Client: My target is a putative pterin-4-alpha-carbinolamine dehydratase from Gordonia: MSALPISESEAARSVPGPWQVADGVLVADYTTSNMVKGGEFVARIIDAAEELNHHPDIDLRYSTVHLALLTHSVGALTELDVELAQAISEIATELGLG

My starting nanobody, numbered sequentially along its chain, is: QVQLVESGGGLVQAGGSLRLSCAASGFTYTLLSMRWYRQAPGKEREWVAAIYVKRGRAYYADSVKGRFTISRDNAKNTVYLQMNSLKPEDTAVYYCNVRVRHGGKPAKHYWGQGTQVTVSA

Modelled complex:
């Protein structure tokens, strides 16, 4: 009931940078400087995802974290993707990431 | 719908300790996470600590690591901030923040009104 599709333009308006919509997927790249900081970011993201019961694709590299969000059961973006992107943005701010 | 009541602030000498409490109440909700923020006069509000309910994981700003401990009491829907080895730089209004979900709706943040902590040299 709570996971209805939303438009790409609506999703884009609901999230701050660096989030954007690319090919129907809500994506962001964060520069984390080193793998230790990236690991801390990913650990926080996992906790937020567990709380929201909605999970991103995460690509952790030496100095970056790439994130991709889509509601696979719907095959489209939903409010759950926006909610998780907003939660991740809060974590990034708390950790001082750009 | 969710009300937060902070308590435990006050005046304390440097090196001392205080324990802040934040009690969350209100109608049906699922508590997702709880945070403490602080704001000193003339400064931006800054994050201090967070605890995630499901896994029980706690996280801290670098400026307070090793001195502050966030914890919660599930039975009372209360979060605590144990502040040890207080410094004058910790002087601020401390705010409780919770992230909750009401039924199937997106999660929301709620803020308390704050409690003053003053640390004298």

How does it sit?

Consultant: All structures and binding changes here are a model's predictions, not observations. The nanobody lies across a mostly acidic, helical face. Its CDR2 covers target Arg44, Asp47, Glu50 and Glu51, while CDR3 reaches target Glu83 and Glu90. Arg35 in CDR1 and the framework's Tyr37 and Trp47 meet target Glu94. Each step edits the best nanobody so far, the parent.

Client: Could serine 33 to aspartate, valine 53 to serine and glycine 104 to serine weaken the interaction?

Consultant: Unlikely; they should strengthen it, so this becomes the parent. Asp33 only grazes target Glu51, Ser53 keeps a backbone hydrogen bond to it, and Ser104 makes no lasting contact. The binder's Tyr59 gains a hydrogen bond to the backbone of target Ala43, though some packing is lost elsewhere. No single edit can take the credit.

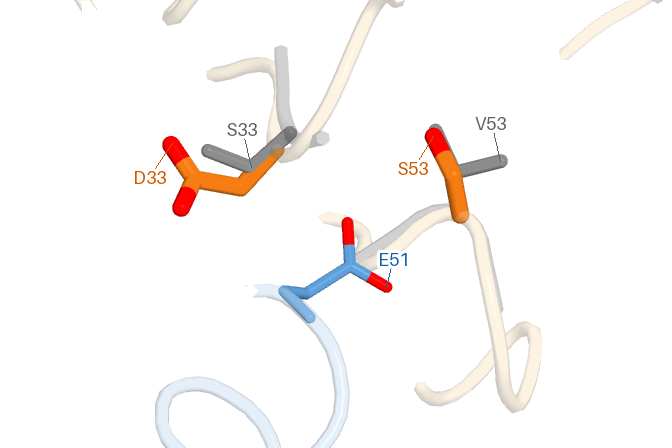
Valine 53 to serine and serine 33 to aspartate near Glu51, with old side chains gray, new ones orange and target residues blue. The close-ups each come from a single predicted structure, whose polar contacts are dashed; a bond that most other predictions lack is treated as absent in the text.

Client: Is aspartate 33 to leucine with proline 106 to arginine an improvement?

Consultant: No, it's predicted to be a large step backward. Arg106 in CDR3 gains a salt bridge to target Glu79, but Leu33 makes no lasting contact, and the binder's Arg35 and Tyr37 stop packing against target Glu94. The new charge pair apparently cannot compensate.

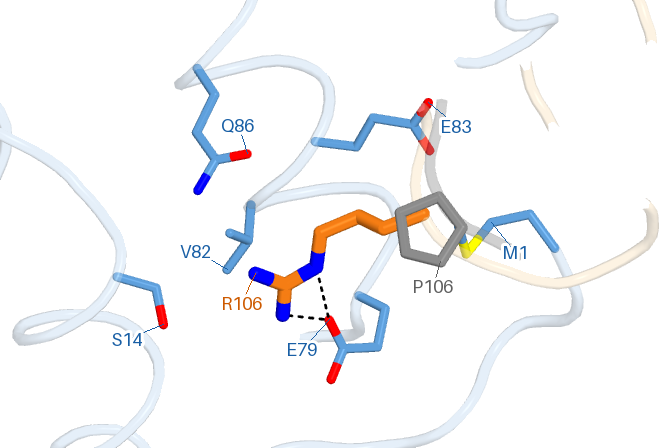
Proline 106 to arginine near target Glu79, Val82 and Glu83.

Client: Does affinity rise or fall with arginine 35 to glutamate, arginine 55 to asparagine and arginine 57 to lysine?

Consultant: Predicted affinity falls sharply, and no reliable pose emerges. In the parent, Arg35 pairs with target Glu94, while Arg55 pairs with target Asp47 and Arg57 rests against it. Removing positive charge and adding negative charge probably suits this acidic face poorly.

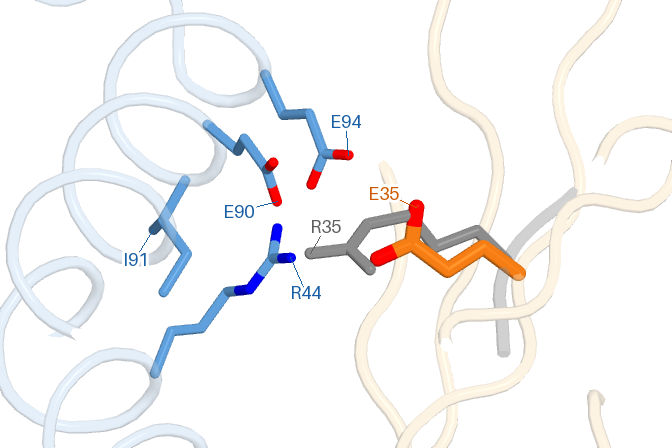
Arginine 35 to glutamate, overlaid on the parent's pose, near target Arg44, Glu90 and Glu94.

Client: Estimate the effect of tyrosine 52 to isoleucine, tyrosine 59 to valine and arginine 101 to asparagine.

Consultant: They likely impair binding severely, leaving the pose uncertain. Tyr52 hydrogen-bonds to target Arg44, Tyr59 to target Ala43 and Asp47, and Arg101 pairs with target Glu83. Branched aliphatic side chains cannot make those hydrogen bonds, and asparagine has no charge.

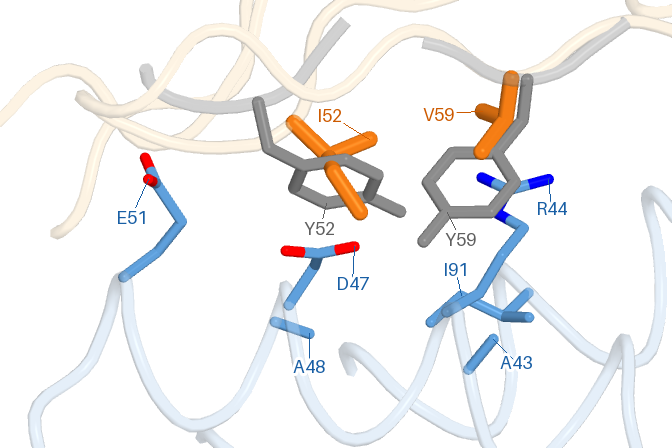
Tyrosine 52 to isoleucine and tyrosine 59 to valine, overlaid on the parent's pose, near target Ala43, Arg44 and Asp47.

Client: Is arginine 57 to leucine with tyrosine 59 to glycine predicted to bind more strongly?

Consultant: No, it appears to bind far more weakly, without a dependable pose. Glycine gives up the ring lying across target Ala43, Arg44 and Asp47, and leucine offers that aspartate no polar partner.

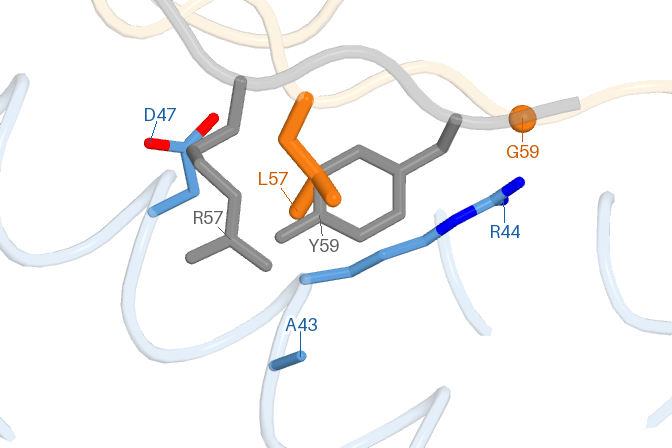
Tyrosine 59 to glycine and arginine 57 to leucine near target Ala43, Arg44 and Asp47.

Client: Could serine 53 to valine with proline 106 to arginine weaken the interaction?

Consultant: Unlikely; it should stay similar, and the parent stays. Val53 keeps the backbone bond to target Glu51. Arg106 again pairs with target Glu79, while the binder's Arg99 loses its salt bridge to target Glu90. Since Arg106 is tolerated here, Leu33 is the likelier cause of the earlier drop.

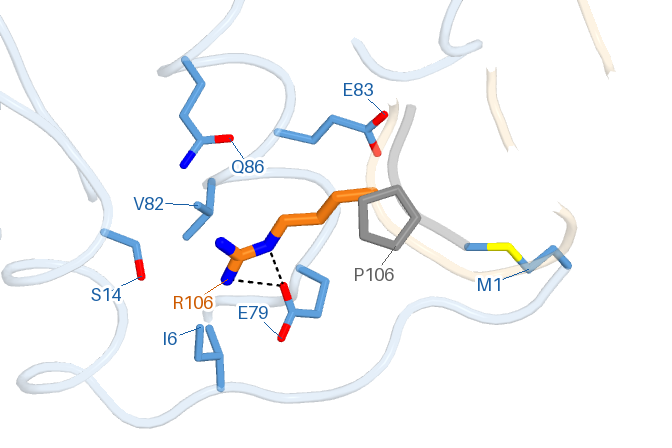
Proline 106 to arginine near target Glu79, Val82 and Gln86.

Client: Is alanine 50 to serine with tyrosine 59 to isoleucine an improvement?

Consultant: No, it's a major predicted setback, with no trustworthy pose. Ala50 only brushes target Arg44, so I suspect the loss of Tyr59's ring and hydroxyl. Valine, glycine and isoleucine there all accompany large losses, though never as lone edits.

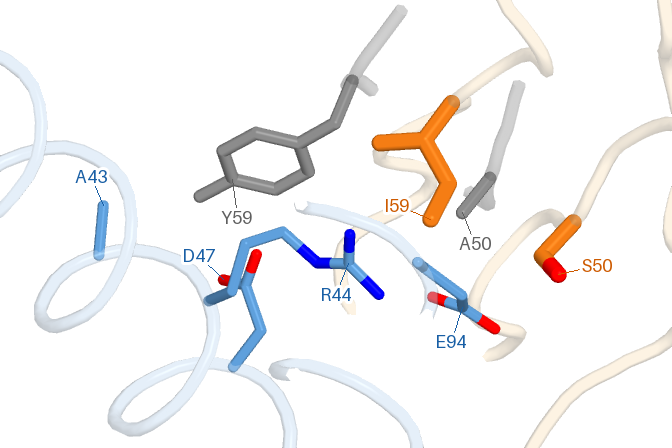
Tyrosine 59 to isoleucine and alanine 50 to serine near target Ala43, Arg44 and Asp47.

Client: Does the design gain or lose affinity with leucine 32 to tyrosine, aspartate 33 to isoleucine and arginine 55 to glycine?

Consultant: It is expected to lose a great deal, and its placement becomes unclear. Glycine removes Arg55's salt bridge to target Asp47 and its packing on target Glu50. The CDR1 edits add bulk or hydrophobicity beside target Glu51, which may also hurt.

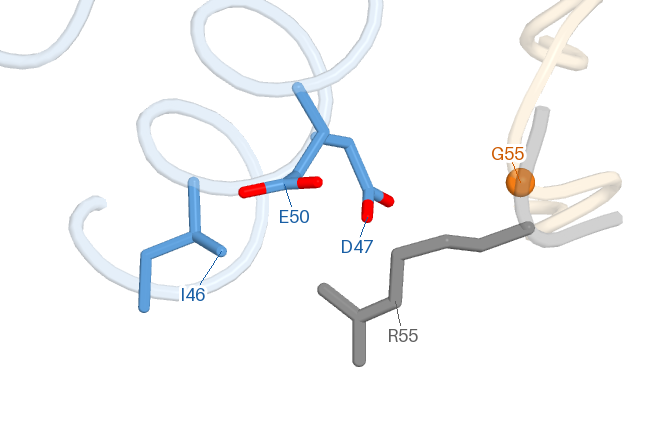
Arginine 55 to glycine near target Ile46, Asp47 and Glu50.

Client: Estimate the effect of leucine 31 to isoleucine with arginine 57 to serine.

Consultant: They likely improve binding, and both carry forward. Arg57 merely rests against target Asp47, whereas Ser57 hydrogen-bonds to it, so a small donor may fit better than a long cation. Ile31 grazes target Glu51, and the binder's Leu32 and Trp47 gain packing on target Glu51 and Leu95, respectively.

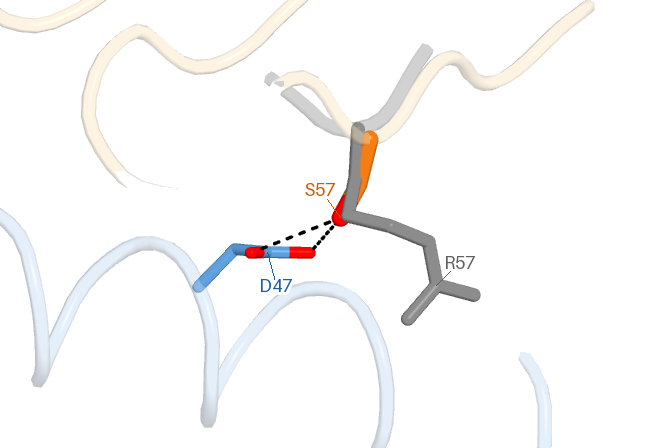
Arginine 57 to serine beside target Asp47.

Client: Is tyrosine 52 to phenylalanine with serine 104 to asparagine predicted to bind more strongly?

Consultant: No, it appears much weaker. Phe52 still packs against target Asp47 and Ala48 but lacks the hydroxyl that bonds to target Arg44. Framework packing on target Glu94 and Leu95 also recedes. Position 104 loses only a faint contact with target Met1.

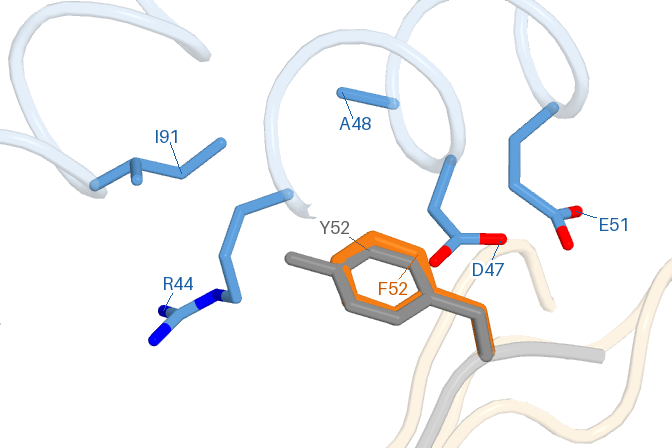
Tyrosine 52 to phenylalanine near target Arg44, Asp47 and Ala48.

Client: Could tyrosine 52 to phenylalanine with serine 104 to threonine weaken the interaction?

Consultant: Yes, it likely weakens it greatly. Thr104 just skims target Ser2 and Glu79, while the same hydrogen bond and framework packing disappear. The repeated result with different residues at 104 points toward Tyr52's missing hydroxyl.

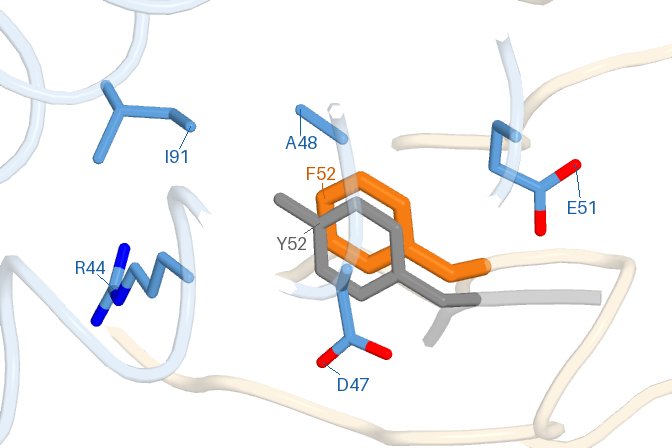
Tyrosine 52 to phenylalanine among target Arg44, Glu51 and Ile91.

Client: Is lysine 54 to tryptophan with arginine 99 to proline an improvement?

Consultant: No, the prediction is far worse and gives no convincing pose. Lys54 hydrogen-bonds to the backbone of target Glu50, and Arg99 pairs with target Glu90. Both charges vanish, and proline may also distort CDR3.

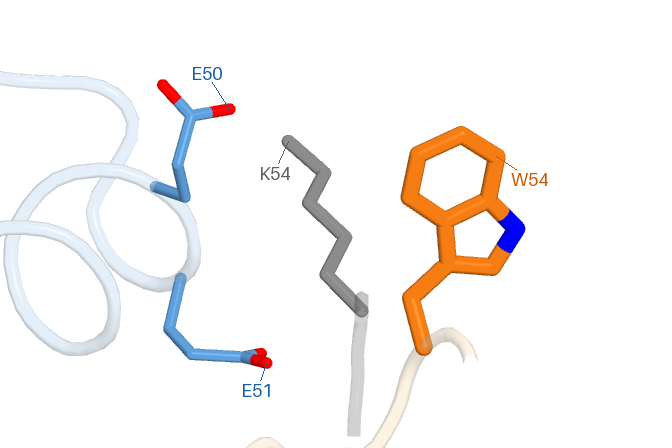
Lysine 54 to tryptophan, overlaid on the parent's pose, near target Glu50 and Glu51.

Client: Does affinity rise or fall with isoleucine 31 to histidine, arginine 99 to lysine and alanine 107 to threonine?

Consultant: Predicted affinity falls. His31 still only grazes target Glu51, but CDR3 loosens: Lys99 hardly reaches target Glu90, the binder's His109 lets go of it, and Thr107 lacks alanine's backbone bond to target Glu83. Which edit is responsible is unclear.

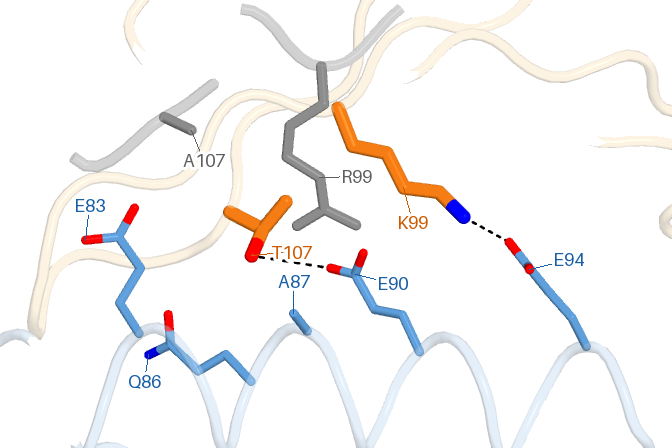
Arginine 99 to lysine and alanine 107 to threonine near target Glu83, Gln86 and Glu90.

Client: Estimate the effect of leucine 32 to methionine, tyrosine 52 to asparagine and arginine 99 to tryptophan.

Consultant: They likely impair binding badly, and the pose is unresolved. Leu32 packs on target Glu51, which methionine might manage. But Asn52 is probably too short to replace tyrosine's bond to target Arg44, and Trp99 cannot form a salt bridge with target Glu90.

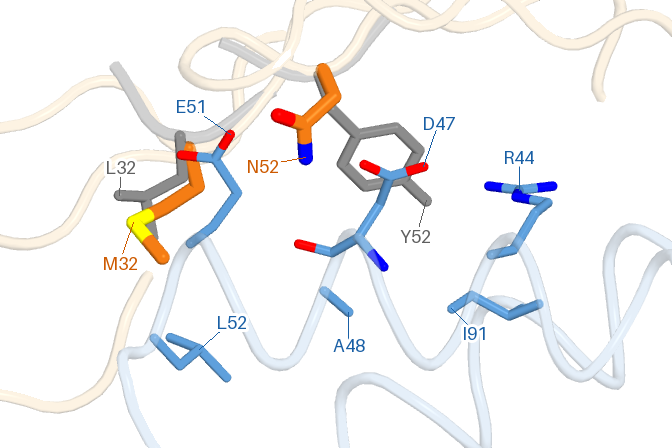
Tyrosine 52 to asparagine and leucine 32 to methionine, overlaid on the parent's pose, near target Arg44, Glu51 and Leu52.

Client: Is arginine 99 to lysine with valine 100 to alanine predicted to bind more strongly?

Consultant: Yes, it appears to, and it becomes the parent. Here Lys99 holds the salt bridge to target Glu90, so lysine alone seems not to explain the earlier loss. The binder's Leu32 gains packing on target Leu52. Position 100 has no lasting target contact either way, so any effect is probably indirect.

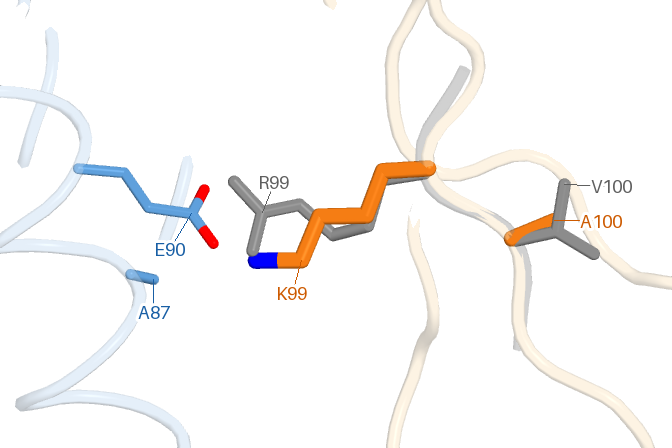
Arginine 99 to lysine and valine 100 to alanine near target Ala87 and Glu90.

Client: Could alanine 50 to leucine with arginine 55 to glutamate weaken the interaction?

Consultant: Yes, it likely weakens it drastically, leaving no credible pose. Glu55 would turn the salt bridge with target Asp47 into repulsion, and Leu50 may crowd target Arg44.

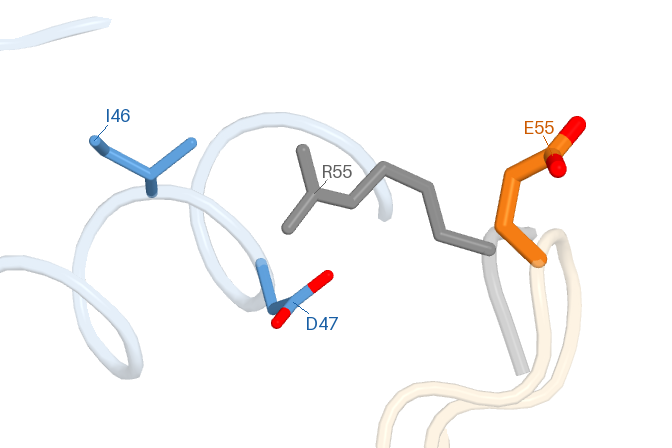
Arginine 55 to glutamate, overlaid on the parent's pose, near target Ile46 and Asp47.

Client: Is isoleucine 31 to arginine with leucine 32 to lysine an improvement?

Consultant: No, it's a large step backward in the predictions. Both new side chains merely skim target Glu51, and Leu32's packing on target Glu51 and Leu52 disappears. The binder's Tyr37 also loses its hydrogen bond to target Glu94. Positive charge without a salt bridge seems a poor trade for packing.

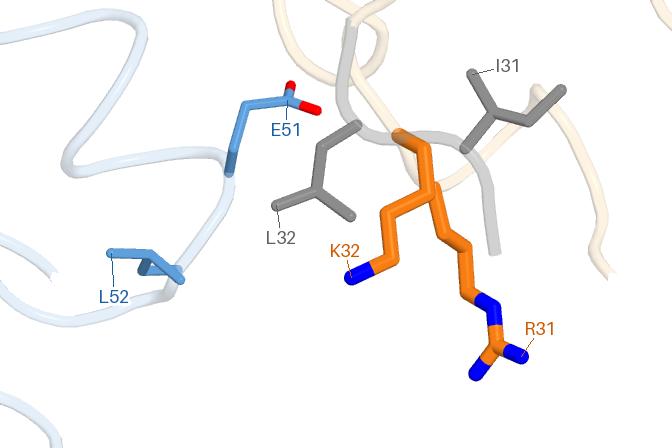
Leucine 32 to lysine and isoleucine 31 to arginine near target Glu51 and Leu52.

Client: Does the design gain or lose affinity with isoleucine 31 to valine and arginine 101 to proline?

Consultant: It loses much of its modelled affinity. Val31 gives up only a faint contact with target Glu51, so the likelier cause is Pro101, which abandons the salt bridge to target Glu83 and may bend CDR3.

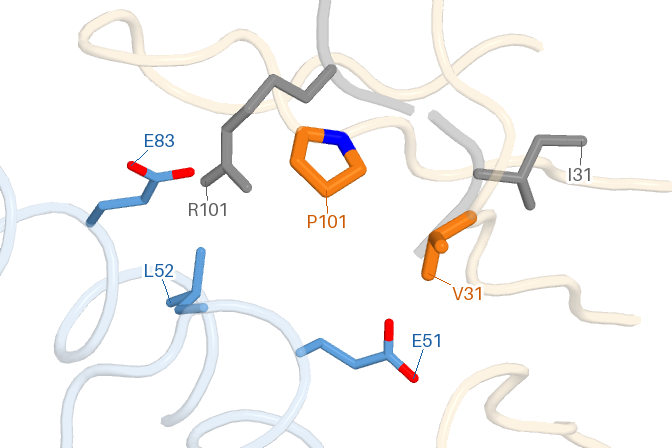
Arginine 101 to proline and isoleucine 31 to valine near target Glu51, Leu52 and Glu83.

Client: Estimate the effect of isoleucine 31 to lysine with arginine 35 to lysine.

Consultant: They likely impair binding. Lys35 keeps arginine's salt bridges to target Glu90 and Glu94, and Lys31 still grazes target Glu51. Packing on target Ala48, Leu52 and Leu95 is lost, but polar contacts are gained elsewhere, so the contacts explain this only partly.

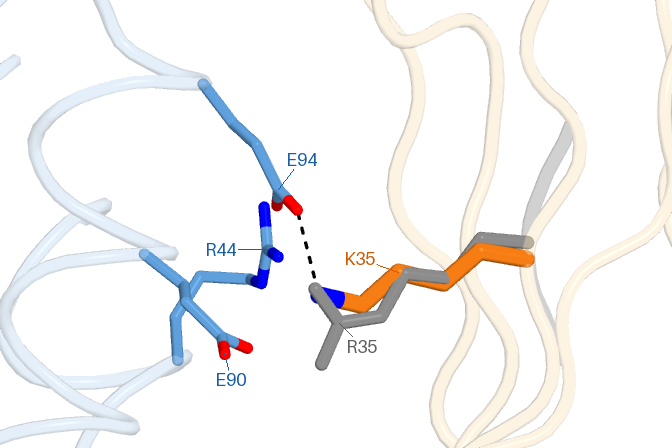
Arginine 35 to lysine near target Arg44, Glu90 and Glu94.

Client: Which design is best overall?

Consultant: The current parent, carrying Ile31, Asp33, Ser53, Ser57, Lys99, Ala100 and Ser104. It has a confidently modelled interface and is predicted to bind far better than the start: QVQLVESGGGLVQAGGSLRLSCAASGFTYTILDMRWYRQAPGKEREWVAAIYSKRGSAYYADSVKGRFTISRDNAKNTVYLQMNSLKPEDTAVYYCNVKARHGSKPAKHYWGQGTQVTVSA

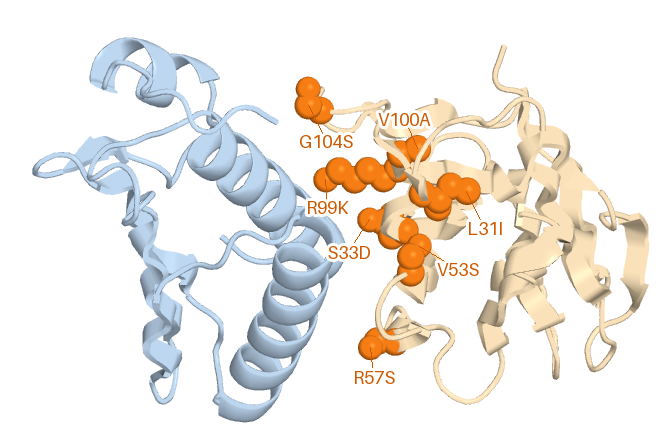
The final complex, with the target pale blue, the binder pale orange and side chains that differ from the start as orange spheres.

Client: What does this target want from a binder?

Consultant: The predictions favor tyrosines at binder positions 52 and 59, packing along the helix bearing target Arg44 and Asp47 and hydrogen-bonding to it. Around them, they favor positive charges with definite partners: Arg35 with target Glu90 and Glu94, Arg55 with target Asp47, Lys99 with target Glu90, and Arg101 with target Glu83. The binder's Lys54 holds the target backbone at Glu50, its Ser57 supplies a small donor to target Asp47, and its Leu32 and Trp47 cover target Leu52 and Leu95.

They disfavor losing either tyrosine, even just the hydroxyl at 52, removing or reversing those paired charges, hydrophobic residues at 33, and cations at 31 or 32. Because the edits come in groups, these individual preferences remain inferences.